A methionine, flexible and greasy, sat among charged neighbours in the site we will examine. It belonged to ejaculatory bulb-specific protein 3 from bees (Anthophila), and the binder was an antibody Fv. Every structure here is a model, and every gain, loss or tie a computational estimate.

The target sequence: MLFAIFAITFAEEEEKYSSKYDDIDIDEILANPKLRNQYLDCYLGRKPCLTADAKYFKDKFPEAMATKCKKCTDKQVIFFDKAVSWFTENEPENWKKIVETAIRDAQNKEKE

The starting antibody: VH: QVQLQQPGADLVRPGVSVKLSCKASGYTFTNHDMNWVKQRPGQGLEWIGMITPLVDFTRLSQKFKDKATLTVDKSSSTAYMQLSSPTSEDSAVYYCARELSFFFAFAYWGQGTLVTVSA VL: DIVLTQSPASLTVSLGQRATISCRASKSDSDDGSIIIEWYQQKPGQPPKLLIYRTSNLQSGIPARFSGSGSRTDFTLTINPVEADDVATYYCQQGGLFSTTFGGGTKLEIK

This is the structural model for those sequences.
């Protein structure tokens, strides 16, 4: 209790997104059109998010883009970078929609 | 190989706007932001602004909001920065720079264009 | 805007010794915690060269004698051991999608 809390507080750890979903296989998601489109449609708000990890990353990705992933775990930096690379290389029209969504969200938060 | 090609020098008369170019090659131009950085002789680096070519989104530092205009020509993979109403304060080397990837730092730099605003 | 203050402005070390360059940010948003720092080397007549990205990651092709560390508002570039090729000016940088700032620079010389 106190020893562990004191050690964490004293060592002062950077605030990061939760690592709960860091075991996802981003390569499998991107390689599977059905699965990839489920994540994309969730992010774009076209369909409900079908899994907890999809909902979590939908909520975090616009901030991650706006902040250059400053709150990302090391695995999440890799996941998001792979996703960006895949869409820019393979589906530029969808990448455009992904970017527009992130910019809009970040601009809305800046006005707060 | 990612390359950012800039002219080496530009001699400019005071008050005559100048448009600096940065021609990109070795990657898909619209996949990355383009940044512009000023460096006066013997001085440090100043970020001017950036443009996201895919959606034509720009941000300028407060200092350069009324001085610089950023544009792109997607068909020629070229980024531009226009300096309005140049003065001697605008004499500097101007770099274009691209990030390593969307979340990472400026890994690719042009060689810079030396702008000299004549007295 | 976040102001990055580098210290010292100029540093002279002997070959084989350790050089330590500091970068301090003017603000840390308590909700955001730490910022992310990039480090660049610049030699006269050349563009800057990326050394360290995301505070502590060594860029491809950069010797392992360069390292970055720090958190919150206090960051360090370490060169150990210093070699003759390291004579340059070093800059820290922070930023995001909407703005970027550079530190004032630190000149490294070998005595």
């Amino acid at each position: 209790m106190l020893f562990a809390i004191f050690a964490i507080t004293f060592a002062e750890e950077e605030e990061k997104y939760s690592s709960k979903y860091d075991d996802i296989d981003i390569d499998e998601i991107l390689a599977n059109p059905k699965l990839r489109n489920q994540y994309l449609d969730c992010y774009l708000g076209r369909k409900p998010c079908l899994t907890a990890d999809a909902k979590y990353f939908k909520d975090k990705f616009p901030e991650a883009m706006a902040t250059k992933c400053k709150k990302c775990t090391d695995k999440q930096v890799i996941f998001f970078d792979k996703a960006v690379s895949w869409f820019t290389e393979n589906e530029p029209e969808n990448w455009k929609k992904i970017v527009e969504t992130a910019i809009r969200d970040a601009q809305n938060k800046e006005k707060e | 190989q990612v390359q950012l090609q800039q002219p080496g020098a530009d001699l400019v008369r005071p008050g005559v706007s100048v448009k600096l170019s940065c021609k990109a090659s070795g990657y898909t131009f619209t996949n990355h932001d383009m940044n512009w950085v000023k460096q006066r002789p013997g001085q440090g680096l100043e970020w001017i602004g950036m443009i996201t070519p895919l959606v034509d989104f720009t941000r300028l530092s407060q200092k350069f909001k009324d001085k610089a205009t950023l544009t792109v020509d997607k068909s020629s993979s070229t980024a531009y920065m226009q300096l309005s109403s140049p003065t001697s304060e605008d004499s500097a080397v101007y770099y274009c720079a691209r990030e390593l990837s969307f979340f990472f730092a400026f890994a690719y730099w042009g060689q810079g264009t030396l702008v000299t605003v004549s007295a | 805007d976040i102001v990055l203050t580098q210290s010292p402005a100029s540093l002279t070390v002997s070959l084989g010794q350790r050089a330590t360059i500091s970068c301090r940010a003017s603000k840390s948003d308590s909700d955001d915690g730490s910022i992310i720092i990039e480090w660049y080397q610049q030699k006269p007549g050349q563009p800057p060269k990326l050394l360290i990205y995301r505070t502590s990651n060594l860029q491809s092709g950069i010797p392992a004698r360069f390292s970055g560390s720090g958190s919150r508002t206090d960051f360090t570039l370490t060169i150990n051991p210093v070699e003759a090729d390291d004579v340059a000016t070093y800059y820290c940088q922070q930023g995001g999608l909407f703005s970027t700032t550079f530190g004032g620079g630190t000149k490294l010389e070998i005595k």

Numbering runs sequentially along each chain. Antibody residues are called heavy or light, and the parent is the best design so far.

## Trial 1: Heavy 103 and light 95

We begin with heavy F103Y and light G95E. Heavy F103, in CDR-H3, rested against target K68 and C69, while light G95, in CDR-L3, grazed K68. This binder was predicted to bind far less avidly than the parent. No reliable pose emerged, so neither the added hydroxyl nor the acid could be singled out.

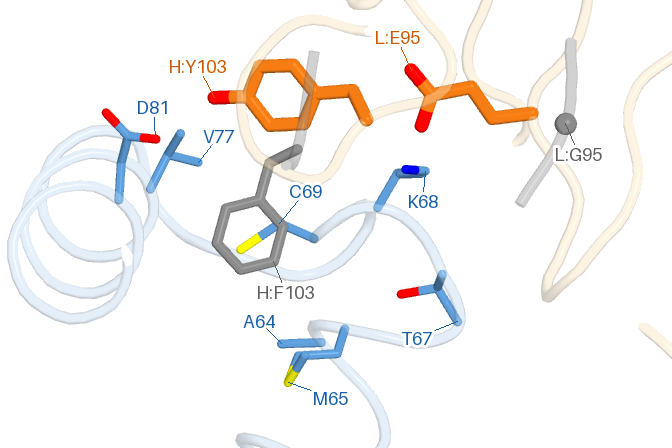
Heavy F103Y and light G95E laid onto the parent's pose near target K68 and C69, with old side chains gray, new ones orange and target residues blue. These views use one predicted model apiece and draw its polar contacts as dashes; some don't hold up in repeat predictions, and the text doesn't count them.

## Trial 2: Methionine at heavy 103

Heavy F103M replaced that same ring beside target K68 and C69. The substitution was computed to stabilize the complex, and it entered the parent. Yet the methionine only brushed K68, so the contacts did not explain the gain.

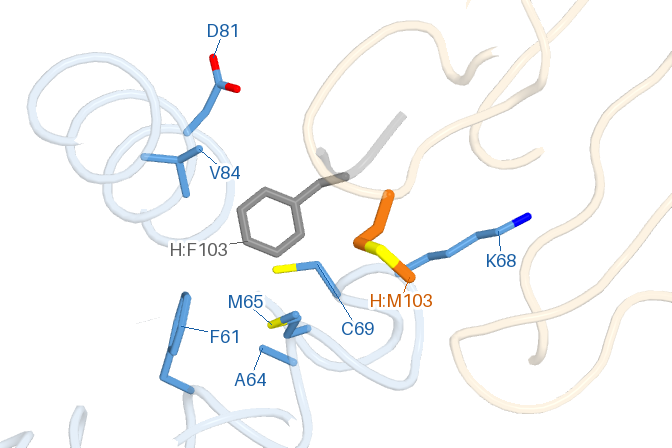
Heavy F103M near target M65, K68 and C69.

## Trial 3: Heavy 54 and 103

Next came heavy L54I and M103W. Heavy L54, in CDR-H2, lay against target W95, K96 and V99, and heavy M103 had its glancing contact with K68. The pair was predicted to favor binding, and both were kept.

The isoleucine retained only K96, but the tryptophan reached target F61, A64, M65, K68, C69, F80 and D81, and heavy F102 picked up target W95. A broad ring plausibly suited this largely nonpolar pocket, although neither substitution was tested alone.

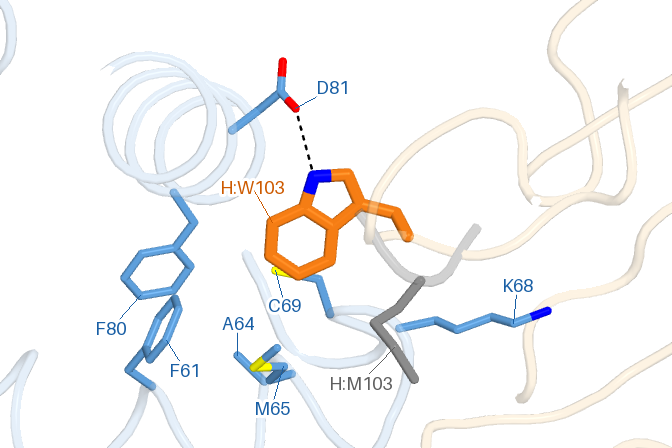
Heavy M103W among target F61, M65, K68 and F80.

## Trial 4: Heavy 102 to 104

Heavy F102G, W103F and F104R arrived together. Heavy F102 had leaned on target V84 and W95, heavy W103 had filled the pocket, and heavy F104 had no lasting contact. The variant was expected to bind much less avidly than the parent. It gave no trustworthy pose. Removing two rings, shrinking another and adding a charge may have disrupted the loop.

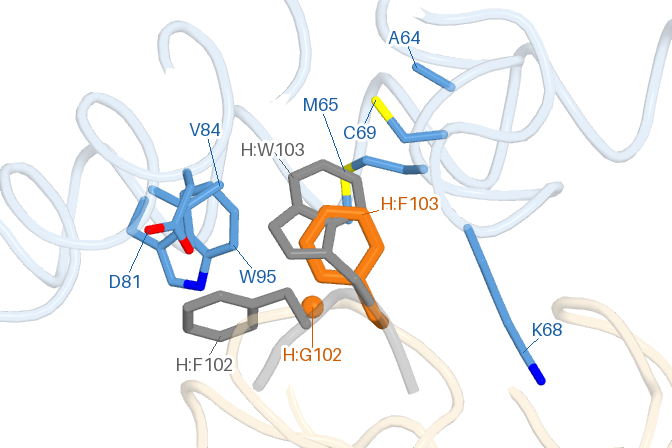
Heavy W103F and F102G near target M65, K68, V84 and W95.

## Trial 5: Heavy 103 and light 34

Heavy W103F was then paired with light S34D. The tryptophan occupied its pocket, and the serine, in CDR-L1, touched target E14. In the model, the complex's stability was essentially unchanged, so the parent stayed.

Phenylalanine still reached much of the pocket, heavy F102 gained a backbone hydrogen bond to target K68, and light R54 met target V77. The aspartate, however, sat near the like-charged E14. Either both substitutions were tolerated or their effects cancelled.

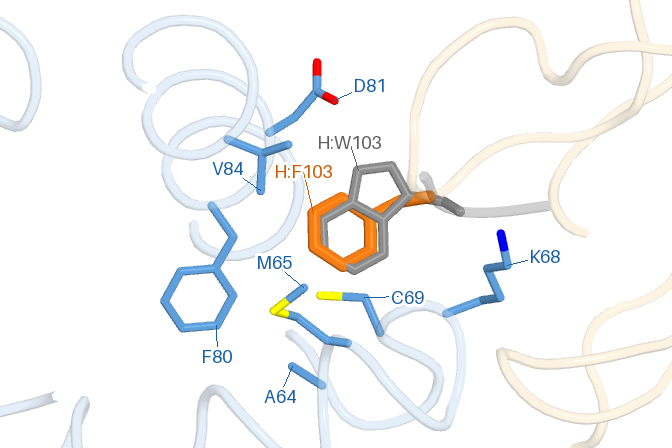
Heavy W103F beside target M65, K68, F80 and V84.

## Trial 6: Light 31

Light D31N removed a charge from a CDR-L1 residue with no steady partner. It was predicted to be neutral for binding and was not kept. The asparagine found no partner either, which probably explains the indifference.

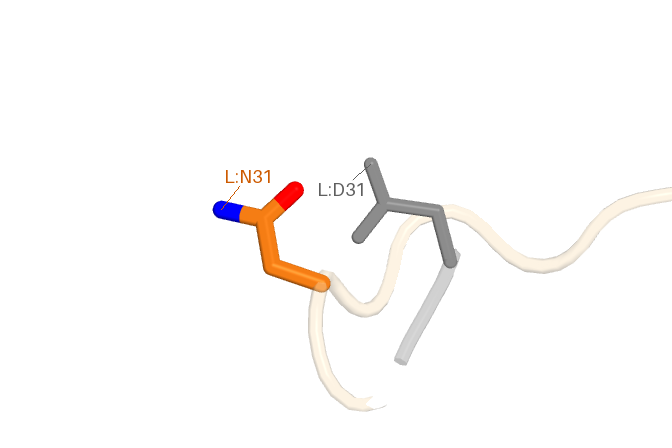
Light D31N, with no target residue close enough to draw.

## Trial 7: Both CDR3 loops

Here the substitutions were heavy F102P, heavy F104W and light L97F. Heavy F102 touched target V84 and W95, heavy F104 was still unengaged, and light L97 lay against target A66, sharing a backbone hydrogen bond with it. This binder was predicted to bind more avidly, and it became the parent.

Heavy P102 now met target D81, and heavy W104 reached M65 and K68. Light F97 moved its backbone bond to target M65 and pressed against both M65 and I103. Light F98 also reached M65 and heavy W103 added target V77, while light S34 lost E14. Rings had gathered around the methionine, whose polarizable sulfur suits aromatic faces. That was a likely source of the gain, though the three substitutions shared the credit.

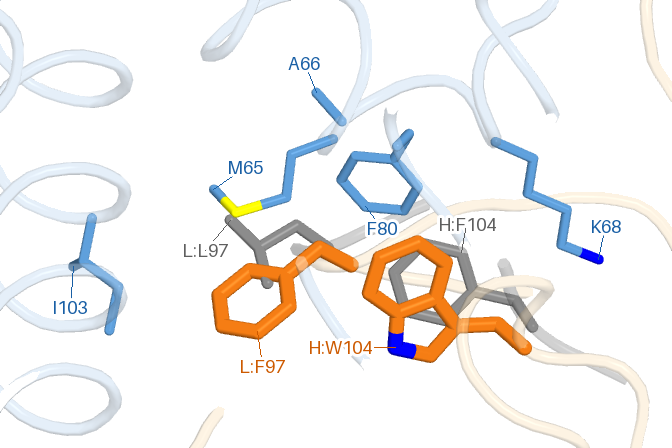
Light L97F and heavy F104W around target M65, K68 and I103.

## Trial 8: Light 96

Light G96I added a branched side chain where glycine skimmed target M65, A66 and K68. It was computed to destabilize the complex severely and was dropped.

The isoleucine merely grazed A66. The backbone bond of light F97 slipped from M65 to A66, heavy V55 lost target V99 and heavy P102 lost D81, despite a new salt bridge between heavy R59 and target E110. The loop probably needed glycine's small size or backbone freedom.

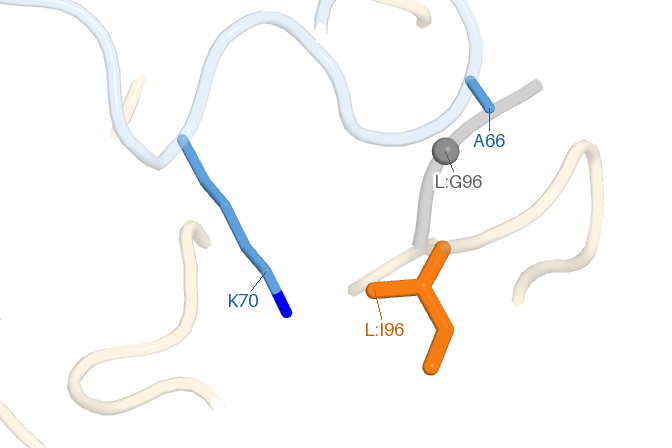
Light G96I near target A66 and K70, with the old binder laid onto the new pose.

## Trial 9: Heavy 101

Heavy S101D replaced a CDR-H3 serine in faint contact with target D81 and V84. The prediction was strongly unfavorable for binding, and the serine stayed. The aspartate sat by D81, the pose shifted, and target M65 lost its bond to light F97 and its contact with light F98. Repulsion between the two acids was the likely cause.

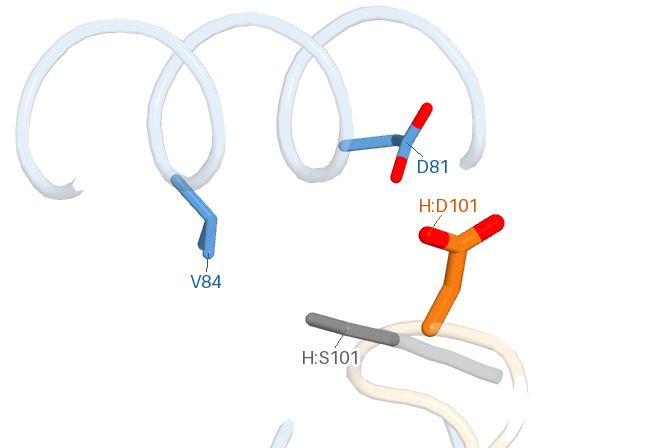
Heavy S101D beside target D81 and V84.

## Trial 10: Threonine at light 34

Light S34T added a methyl group to a serine that now just brushed target K70. The binder was expected to bind about as avidly as the parent, which was retained. Threonine hydrogen-bonded to target E14, but an exposed bond competes with water and may have been worth little.

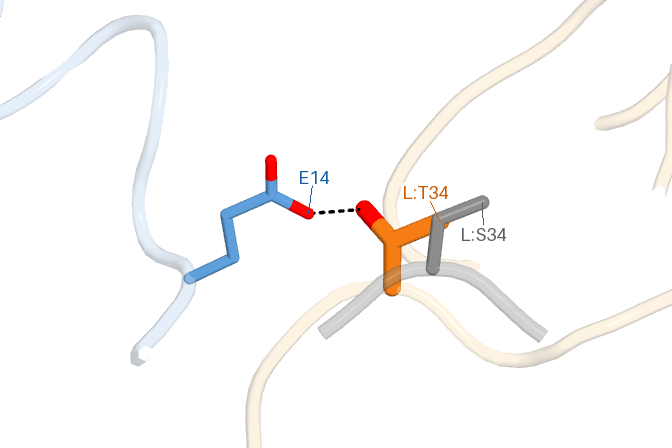
Light S34T beside target E14.

## Trial 11: Heavy 102 and light 97

Heavy P102A came with light F97L. The proline touched target D81, while the phenylalanine held M65 and I103. Together the substitutions greatly destabilized the modelled complex, and neither was kept.

Alanine touched target V84 instead, and leucine kept I103 but traded M65 for A66. Light F98 also lost M65, heavy W103 lost V77, and light D32 lost a salt bridge to target K71. A looser heavy loop and poorer cover for the methionine could both have contributed.

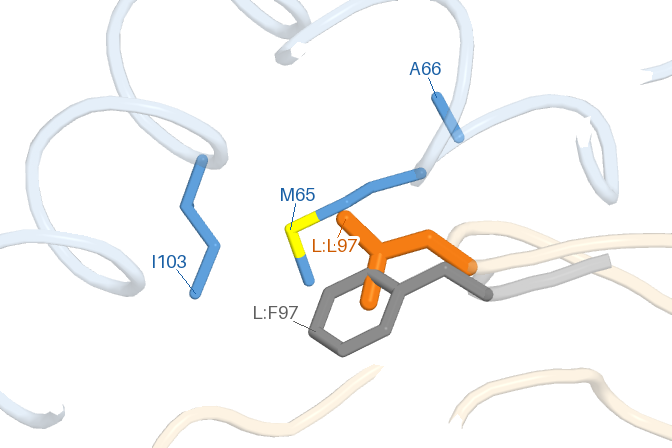
Light F97L near target M65, A66 and I103.

## Trial 12: Heavy 54, light 31 and light 95

This trial combined heavy I54Q, light D31E and light G95N. Heavy I54 rested on target K96, light D31 had no steady contact, and light G95 skimmed target A66, T67 and K68. The set was predicted to be highly unfavorable for binding and was discarded.

There was no dependable pose to inspect. Both variants that replaced light G95 had ended this way, hinting that it needed to stay small, but each carried other substitutions.

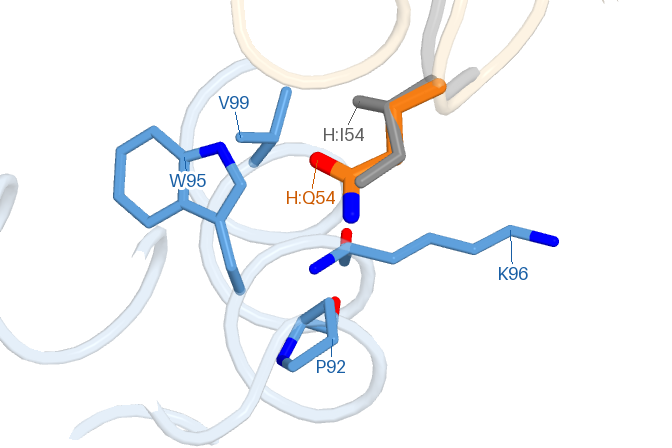
Heavy I54Q laid onto the parent's pose near target W95, K96 and V99.

## Trial 13: Light 32

Light D32S removed the CDR-L1 acid that formed a salt bridge with target K71. The variant was predicted to bind about as avidly as the parent, and the aspartate stayed.

Serine only grazed target K70 and K71. Heavy W103 exchanged V77 for F61, A64 and M65, while heavy P102 lost D81 and heavy W104 lost M65. The salt bridge seemed dispensable, perhaps because it lay in solvent or because the repacking compensated.

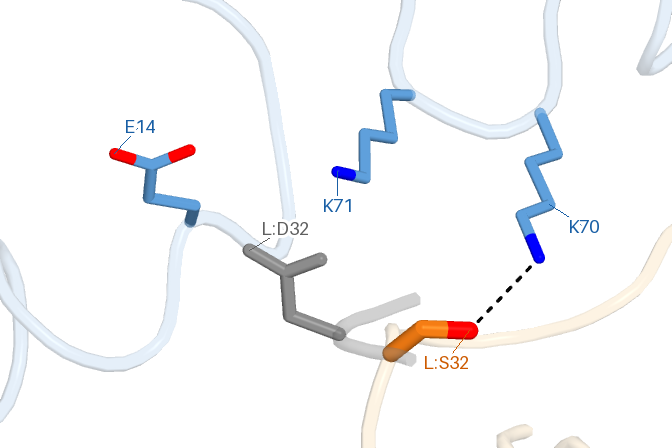
Light D32S near target K70 and K71.

## Trial 14: Leucine at light 97

Light F97L was tried alone, removing the ring that lay on target M65 and I103. It was computed to destabilize the complex and was not adopted.

Again the backbone bond moved to A66, and both light 97 and light F98 lost M65, although heavy F57 gained target Q107. This supported a role for the ring on the methionine. The loss was smaller than in trial 11, suggesting that heavy P102 also mattered.

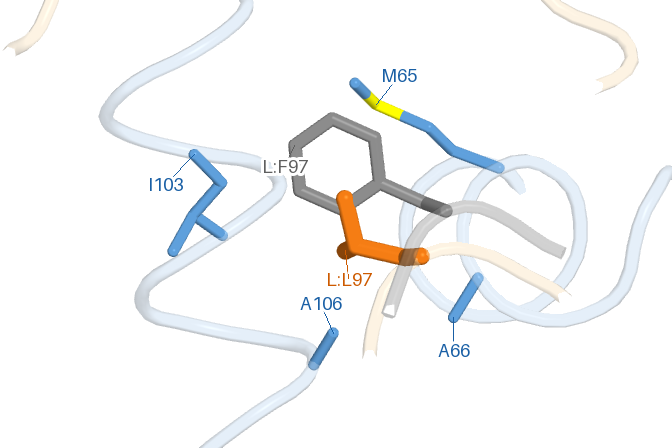
Light F97L beside target M65, A66, I103 and A106.

## Trial 15: Heavy 55

Heavy V55Y enlarged a CDR-H2 valine nestled against target K96, V99 and E100. It was predicted to be strongly unfavorable for binding, so the valine remained.

Tyrosine hydrogen-bonded to E100 and reached I103, but gave up V99. Farther away, heavy W103 lost V77 and light F98 lost M65. The bulky ring may have pried the antibody from its seat.

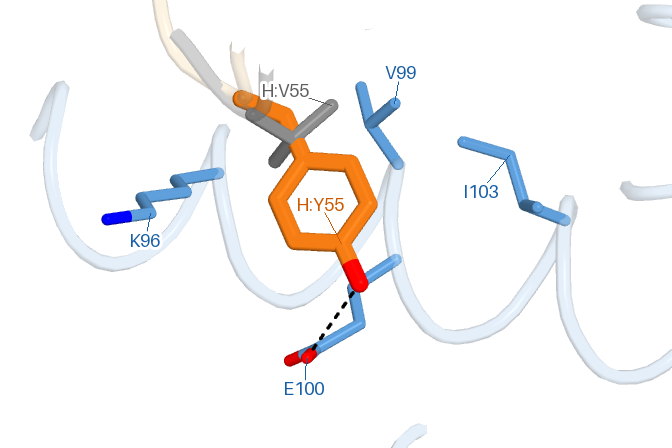
Heavy V55Y against target K96, V99, E100 and I103.

## What this target wants

The best design came from trial 7 and was predicted to bind far better than the start. It carried heavy L54I, F102P, F103W and F104W, with light L97F.

Its sequence: VH: QVQLQQPGADLVRPGVSVKLSCKASGYTFTNHDMNWVKQRPGQGLEWIGMITPIVDFTRLSQKFKDKATLTVDKSSSTAYMQLSSPTSEDSAVYYCARELSPWWAFAYWGQGTLVTVSA VL: DIVLTQSPASLTVSLGQRATISCRASKSDSDDGSIIIEWYQQKPGQPPKLLIYRTSNLQSGIPARFSGSGSRTDFTLTINPVEADDVATYYCQQGGFFSTTFGGGTKLEIK

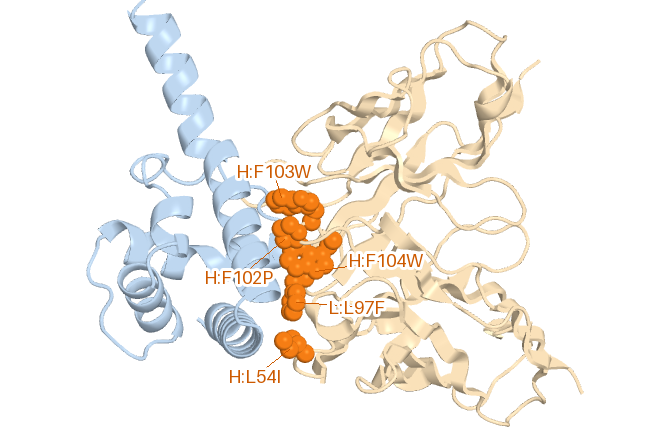
The final complex, with the target pale blue, the binder pale orange and the side chains that differ from the start as orange spheres.

The predictions favored aromatic cover for target M65, from light F97 and F98 and heavy W104, with the best evidence for light F97. They favored proline at heavy 102 and a large nonpolar residue at heavy 103, near target V77 and D81, though tryptophan was not shown to be essential. Compact aliphatic residues at heavy 54 and 55 suited the helix around target K96. Light E38 paired with target K68, and light R54 bonded to the backbone of K68 and C69, but neither was varied.

Light 31, 32 and 34 tolerated modest polar substitutions. The predictions argued against an acid at heavy 101 facing target D81, a bulky ring at heavy 55, and filling in the glycine at light 96 or, less certainly, light 95.